Client: The target is SixA, a bacterial phosphohistidine phosphatase, with this sequence: MKVYLVHHVDALSAEQDPQRHISQKGRDQADRLGTRLRALGVAPVRILHSDKQWTIDTAHRIAAKLGAADKTAKAAYPINTGDPVAPFVAEIAAAGGHIIMCGHIDYLLRAASRLVCGDETRKVVEFKPGNGTVVCLEGEGNDWAVTFAWRQDHAPG

The starting minibinder is: MTEEERREFARERAELYEGMARTYRRMDAAAGAGDTELYERLKRQHQRQADDYEANLIAVQKAEQ

In silico complex, binder last:
Amino acid sequence: MKVYLVHHVDALSAEQDPQRHISQKGRDQADRLGTRLRALGVAPVRILHSDKQWTIDTAHRIAAKLGAADKTAKAAYPINTGDPVAPFVAEIAAAGGHIIMCGHIDYLLRAASRLVCGDETRKVVEFKPGNGTVVCLEGEGNDWAVTFAWRQDHAPG
Amino acid sequence: MTEEERREFARERAELYEGMARTYRRMDAAAGAGDTELYERLKRQHQRQADDYEANLIAVQKAEQ
């Protein structure tokens, strides 16, 4: 199966918006990423986000591009910085299809490391140049590999 | 951005990641020991380190555009 790890897009500061909705730059980033995933034929059974507004916004815009709004939900477990990754690994094992996770860089780094090498503290991927980067993992059980990464500077214009 | 500046950002990011990993392991140990106060202090430290890591990536992104 495939797991798409998405670093949330650019968000407003708390001063600009207490809820920190995504910025116009963030909307453009999410739309470009969603368009790219659609062109790749990505059809997830679940699009996950945290309780943070900027991850909710990221997930919903990607889902709109994929026609997958009905697959979008807040993860049933905490997925913020420092939260345990094991519940996400368990959902992956049970999903029966592909998952997109729109989240926070710490969690995504640890999730990728746990899937690829079984050690959450050994970095195996980088979300460069940051906001709106996707890393795709493909595998099953204890056998996972990075199959591609897409960065905003890979997009035309 | 100069190559020297790029190397400095990469060095800082590597140091931040090493610190995050160390803090996370200490969080795990504190949780296993039932030391809630230490766990919460370490979680706040981990959050600051993760924020600095992300800020580093964003600064590099802006400088390379």

What is the site like?

Consultant: Two binder helices lie against a target helix bearing Ile105, Asp106, Leu109 and Arg110. Target loops complete the site, around Thr81 to Pro84 and Glu120 to Pro129. All structures and outcomes here come from computation, with nothing measured experimentally.

Client: What does K43A do? The binder's Lys43, in helix 2, forms a salt bridge with the target's Asp83.

Consultant: Predicted affinity falls, so the starting design remains the running best. Alanine makes no lasting contact, and losing the charge pair probably explains the drop.

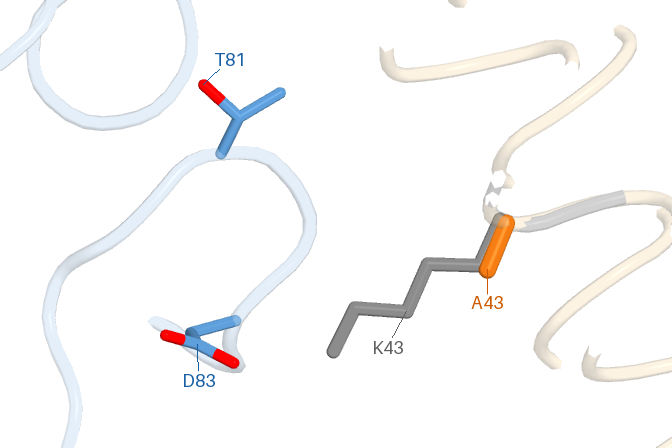
K43A is shown near the target's Thr81 and Asp83, with the old side chain gray, the new one orange and target residues blue. These views use one predicted model apiece and draw its polar contacts as dashes; the text goes by what most predictions agree on, which may be fewer bonds.

Client: And Y24D? Tyr24, in binder helix 1, rests against the target's Gly82 and Arg110 and hydrogen-bonds to that arginine.

Consultant: It brings a large predicted loss, with no reliable placement on the target. Aspartate could in principle pair with arginine, but it is probably too short and polar to replace the ring's packing.

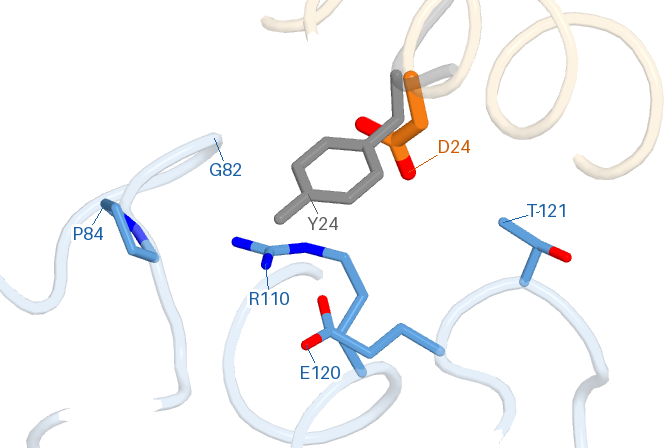
Y24D is overlaid on the earlier pose near the target's Gly82, Arg110 and Glu120.

Client: What about E8G+Y24L? The binder's Glu8, also in helix 1, has no stable contact, and Tyr24 sits as before.

Consultant: This variant comes out ahead in the prediction and becomes the running best. Leu24 still packs against the target's Gly82 and Arg110, while Gly8 stays clear and the binder's Arg25 loosens from the target's Thr121. Nonpolar packing seems sufficient at position 24 without the hydrogen bond, though neither change can be credited separately.

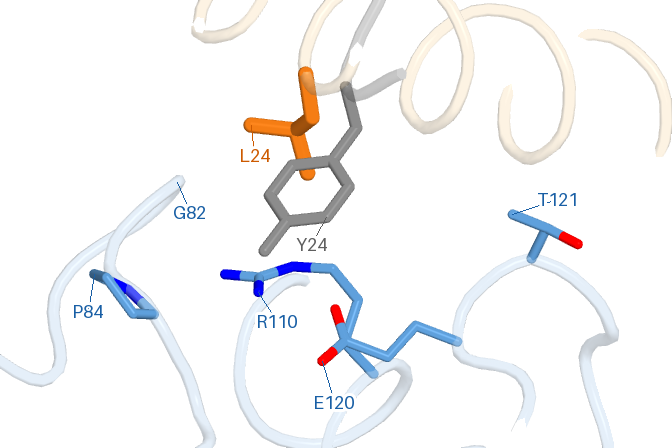
Y24L is shown beside the target's Gly82, Arg110 and Glu120.

Client: With those carried forward, how does A14L+Y17P fare? In binder helix 1, Ala14 makes no regular contact, while Tyr17 lies against the target's Leu109, Thr121 and Lys123 and hydrogen-bonds to the Glu120 backbone.

Consultant: Predicted affinity decreases sharply, and the binding position becomes uncertain. Proline removes a broad aromatic surface and lacks the backbone hydrogen a helix needs. That makes it the likelier cause, although Leu14 may contribute.

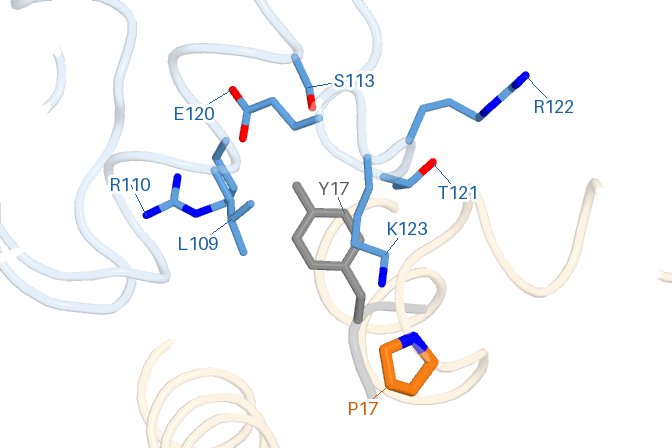
Y17P is shown with the target's Leu109, Glu120, Thr121 and Lys123.

Client: Take Y53V+L57E, in binder helix 2. Tyr53 contacts the target's Ile105, Leu109 and Glu126, with hydrogen bonds to Lys123 and Glu126. Leu57 also leans on Glu126.

Consultant: The pair is predicted to bind far more weakly, and no convincing complex emerges. Valine lacks tyrosine's reach and hydroxyl, and glutamate would put negative charge near the target's Glu126. Either could be responsible.

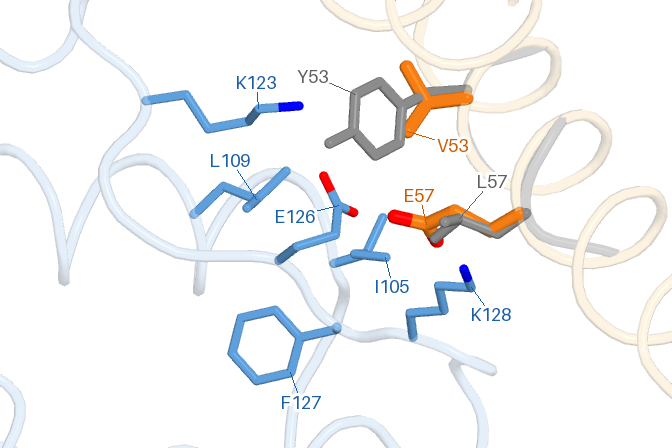
Y53V+L57E is overlaid on the earlier pose near the target's Ile105, Leu109, Lys123 and Glu126.

Client: What happens with R13G? Arg13, in binder helix 1, makes a salt bridge to the target's Glu126 but lies near the similarly charged Lys123.

Consultant: Predicted affinity falls steeply, leaving no dependable pose. Glycine would relieve the repulsion, but it also removes the salt bridge and makes the helix more flexible. Those costs apparently dominate.

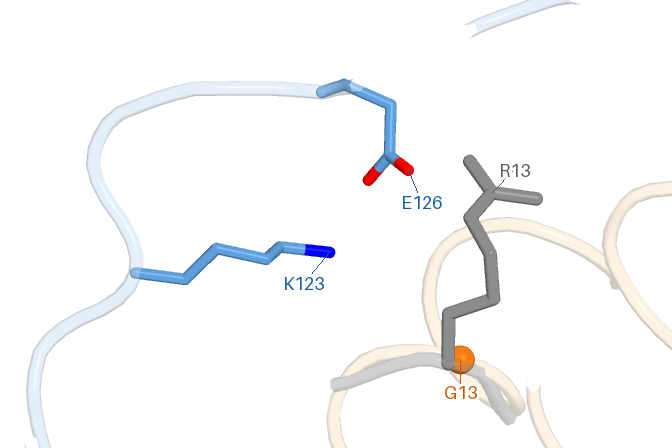
R13G is overlaid on the earlier pose beside the target's Lys123 and Glu126.

Client: How about V60W? Val60, late in binder helix 2, touches the target's Lys128.

Consultant: It comes out behind in the prediction. Tryptophan touches the same lysine and finds no additional partner, so the contacts leave the loss unexplained.

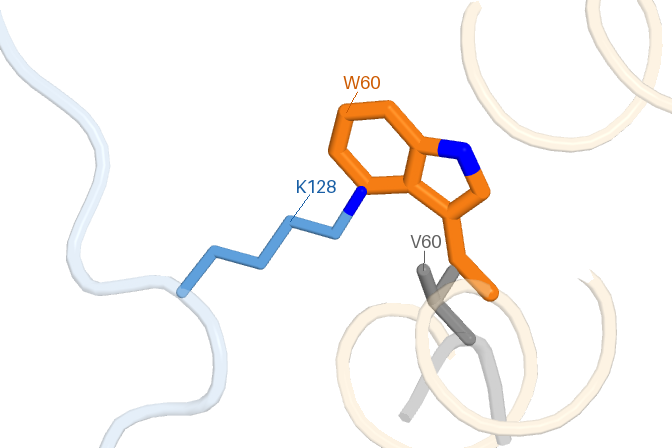
V60W is shown beside the target's Lys128.

Client: And L57K, replacing the binder leucine that rests on the target's Glu126?

Consultant: The predicted loss is large, and the binder has no well-defined placement. A nearby glutamate might seem to invite lysine, but this position probably needs leucine's nonpolar shape against the loop more than a charge partner.

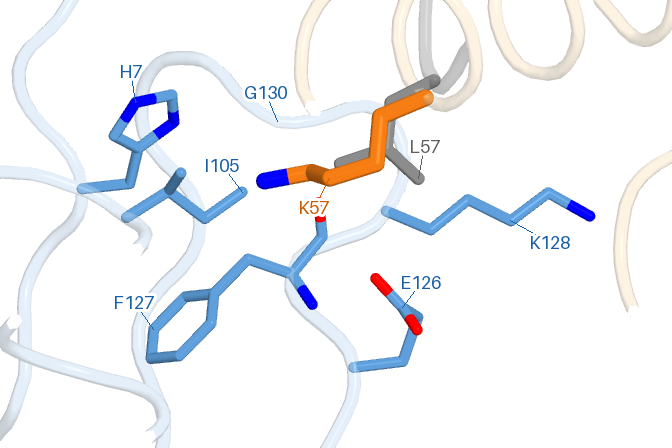
L57K is overlaid on the earlier pose near the target's Ile105, Glu126, Phe127 and Lys128.

Client: What of R25L+E54A? The binder's Arg25 only grazes the target's Thr121, and Glu54, in helix 2, brushes the target's His7, His8 and Asn131.

Consultant: Predicted affinity decreases greatly, with no trustworthy pose. Such faint contacts don't explain that. These charged residues might support the binder's fold or overall electrostatics, but their effects can't be separated here.

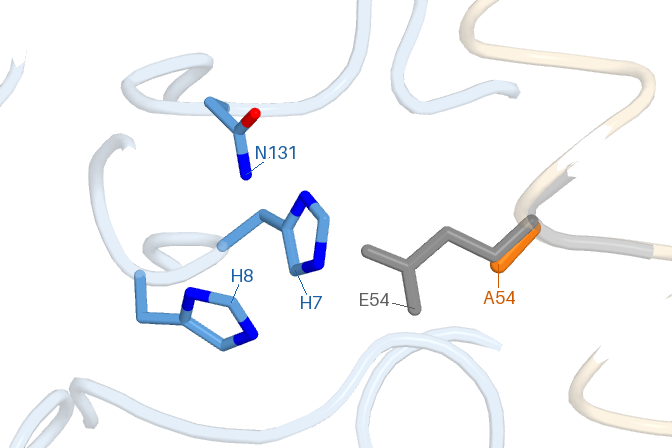
E54A is overlaid on the earlier pose near the target's His7, His8 and Asn131.

Client: Consider M20F+Q47R. Met20, in binder helix 1, packs against the target's Asp106, and Gln47, in helix 2, against the target's Thr81.

Consultant: This variant comes out far behind in the prediction and finds no clear binding position. A rigid ring may not fit where methionine bends, or arginine may crowd the target's Thr81 loop.

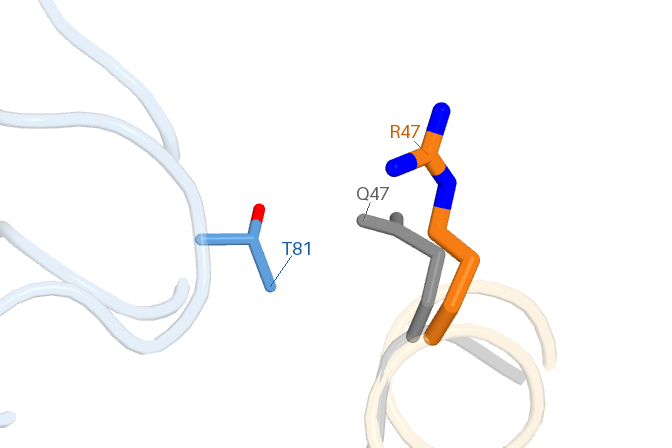
Q47R is overlaid on the earlier pose beside the target's Thr81.

Client: What does A14G do, given that the binder's Ala14 has no lasting target contact?

Consultant: Predicted affinity is essentially unchanged, and the running best keeps alanine. Glycine makes no contact either, suggesting that this methyl group contributes little.

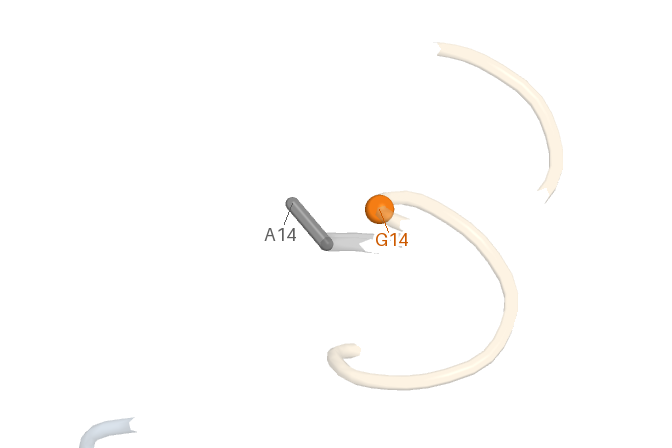
A14G is shown with no target residue close enough to draw.

Client: And L24K+E54F? The binder's Leu24 sits against the target's Gly82 and Arg110, while Glu54 lightly touches the target's His7, His8 and Asn131.

Consultant: It is predicted to bind much more weakly, without a credible pose. Lysine would bring positive charge up to the target's Arg110, and phenylalanine would put a bulky ring among polar residues. Both are plausible causes.

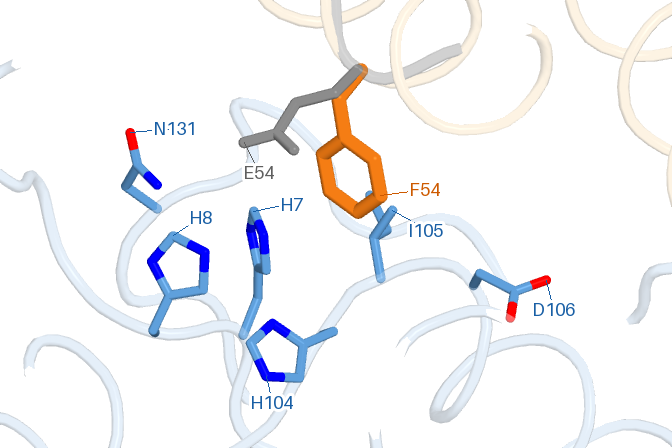
E54F is overlaid on the earlier pose near the target's His7, His8, Ile105 and Asn131.

Client: How does H46Y fare? His46, in binder helix 2, contacts the target's Thr81 and hydrogen-bonds to its Asp106.

Consultant: Predicted affinity rises, making this the running best. Tyr46 packs against the target's Thr81, Gly82 and Asp106 and hydrogen-bonds to both Asp106 and Arg110. Its longer reach and a hydroxyl that can both donate and accept probably suit that acid and base pair.

Nearby, the binder's Lys43 regains its salt bridge to the target's Asp83, and Gln47 bonds to the target's Thr81 backbone. The gain comes even though the binder's Arg13 loses its salt bridge and Tyr17 loses contacts with the target's Leu109 and Glu120.

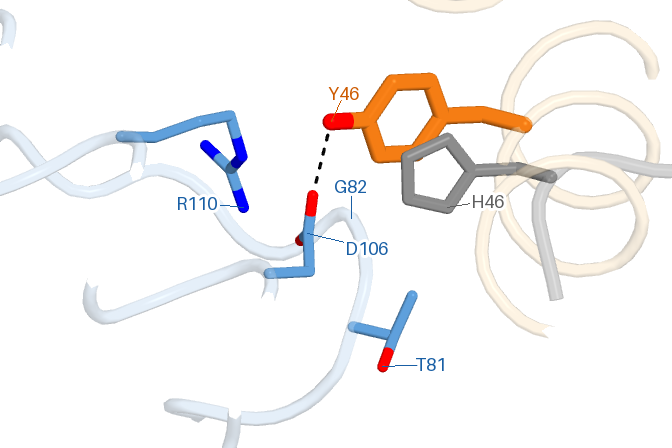
H46Y is shown among the target's Thr81, Gly82, Asp106 and Arg110.

Client: Building on Tyr46, what about V60F+Q61D? The binder's Val60 now has no consistent contact, and Gln61 just skims the target's Pro129 and Asn131.

Consultant: There is a predicted gain, and both changes join the running best. Asp61 forms a salt bridge with the target's Lys128, while Phe60 makes no stable contact. The binder's Tyr53 regains packing against the target's Glu126, and Tyr46 slips off the target's Thr81. The new charge pair is the likeliest reason, though the changes aren't tested apart.

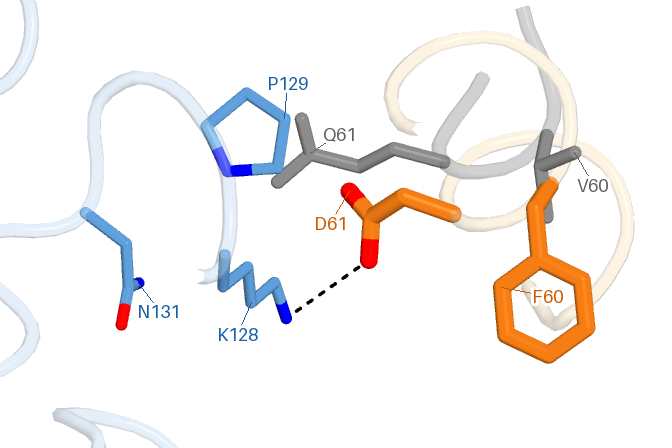
V60F+Q61D is shown near the target's Lys128, Pro129 and Asn131.

Client: What does L57I do? The binder's Leu57 now nestles against the target's Glu126 and Pro129.

Consultant: Predicted affinity decreases. Ile57 contacts the target's Lys128 instead, the binder's Asp61 loses its salt bridge, and Tyr53 stops packing against the target's Glu126. Isoleucine is the same size but branches nearer the backbone, so shape seems to matter here as well as hydrophobicity.

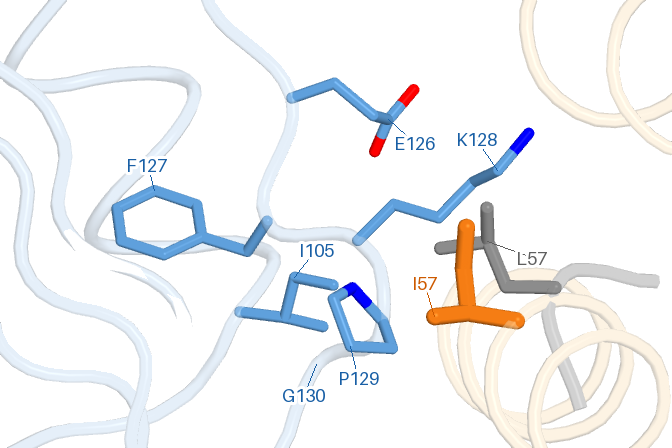
L57I is shown against the target's Glu126, Lys128 and Pro129.

Client: And R25M+Y39F? The binder's Arg25 has marginal contact with the target's Thr121, as does Tyr39, in helix 2, with the target's Gly82 and Pro84.

Consultant: The result is a large predicted loss. Met25 still grazes the target's Thr121, Phe39 has no regular contact, and the binder's Tyr46 returns to the target's Thr81. These small shifts don't account for the drop. Both variants that remove Arg25 fare badly, but each includes another change.

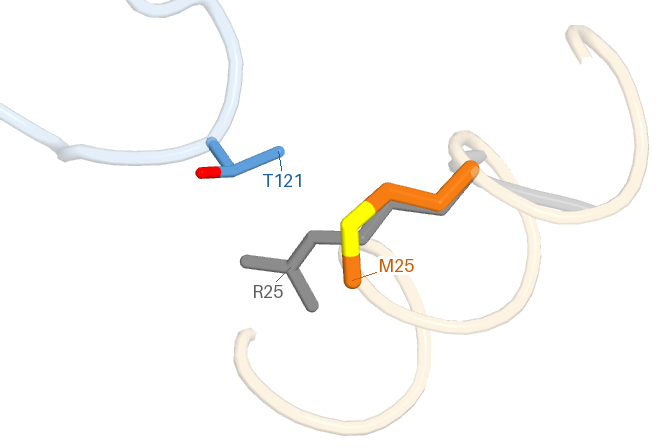
R25M is shown beside the target's Thr121.

Client: What about Y53H+L57E? The binder's Tyr53 packs against the target's Leu109 and Glu126 and hydrogen-bonds to Lys123 and Glu126, while Leu57 contacts the target's Glu126 and Pro129.

Consultant: Predicted affinity falls a long way. His53 holds no stable contact, and Glu57 shifts to the target's Lys128. The binder's Tyr46 touches the target's Thr81 but loses its bond to Arg110, and the binder's Glu54 leaves the target's Ile105. Histidine is probably too short to replace tyrosine, and glutamate a poor substitute for leucine, though their shares are unknown.

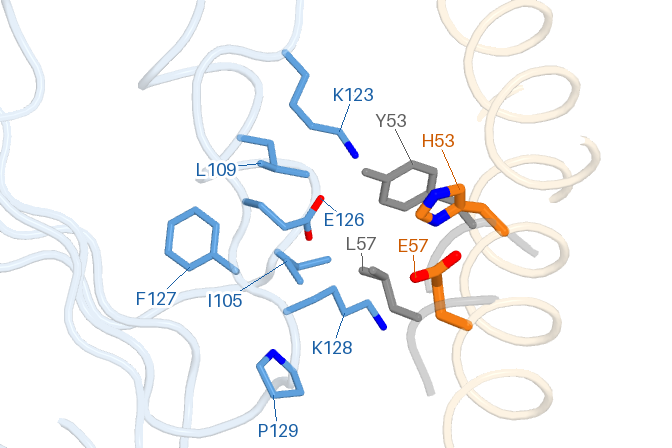
Y53H+L57E is shown near the target's Leu109, Lys123, Glu126 and Lys128.

Client: Which design is best overall?

Consultant: The one carrying E8G+Y24L+H46Y+V60F+Q61D. It is predicted to bind far more tightly than the start, with a confidently modelled interface. Its sequence is: MTEEERRGFARERAELYEGMARTLRRMDAAAGAGDTELYERLKRQYQRQADDYEANLIAFDKAEQ

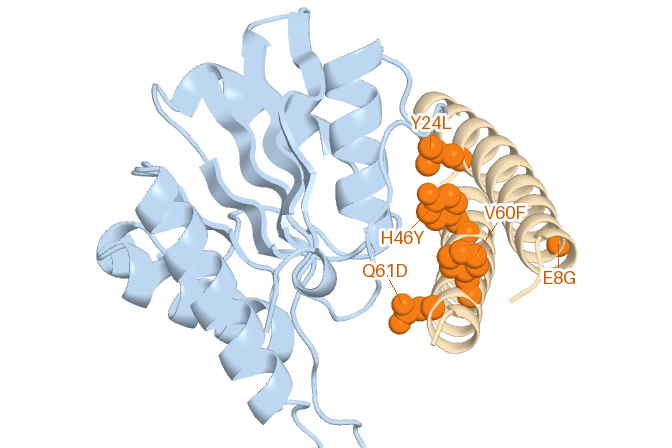
The final complex is shown with the target pale blue, the binder pale orange and side chains that differ from the start as orange spheres.

Client: So what does this target want from a binder?

Consultant: The predictions favor tyrosine at binder position 46, linking the target's Asp106 and Arg110, with a sizeable uncharged residue such as leucine at 24 packing alongside. They favor leucine at 57 against the target's Glu126 and Pro129, and lysine at 43 opposite the target's Asp83. Arginine at 13 is preferred to glycine, although its salt bridge doesn't persist.

With less certainty, because the evidence comes from paired changes, they favor tyrosine at 53, spanning the target's Leu109, Lys123 and Glu126, and aspartate at 61, facing the target's Lys128. The same caution applies to keeping the binder's Tyr17, Met20 and Gln47.

They argue against charge at binder positions 24 and 57, isoleucine at 57, tryptophan at 60, shorter side chains at 53, and proline within helix 1. Even lightly touching residues such as the binder's Arg25, Tyr39 and Glu54 deserve care, since every variant replacing them brings a large predicted loss.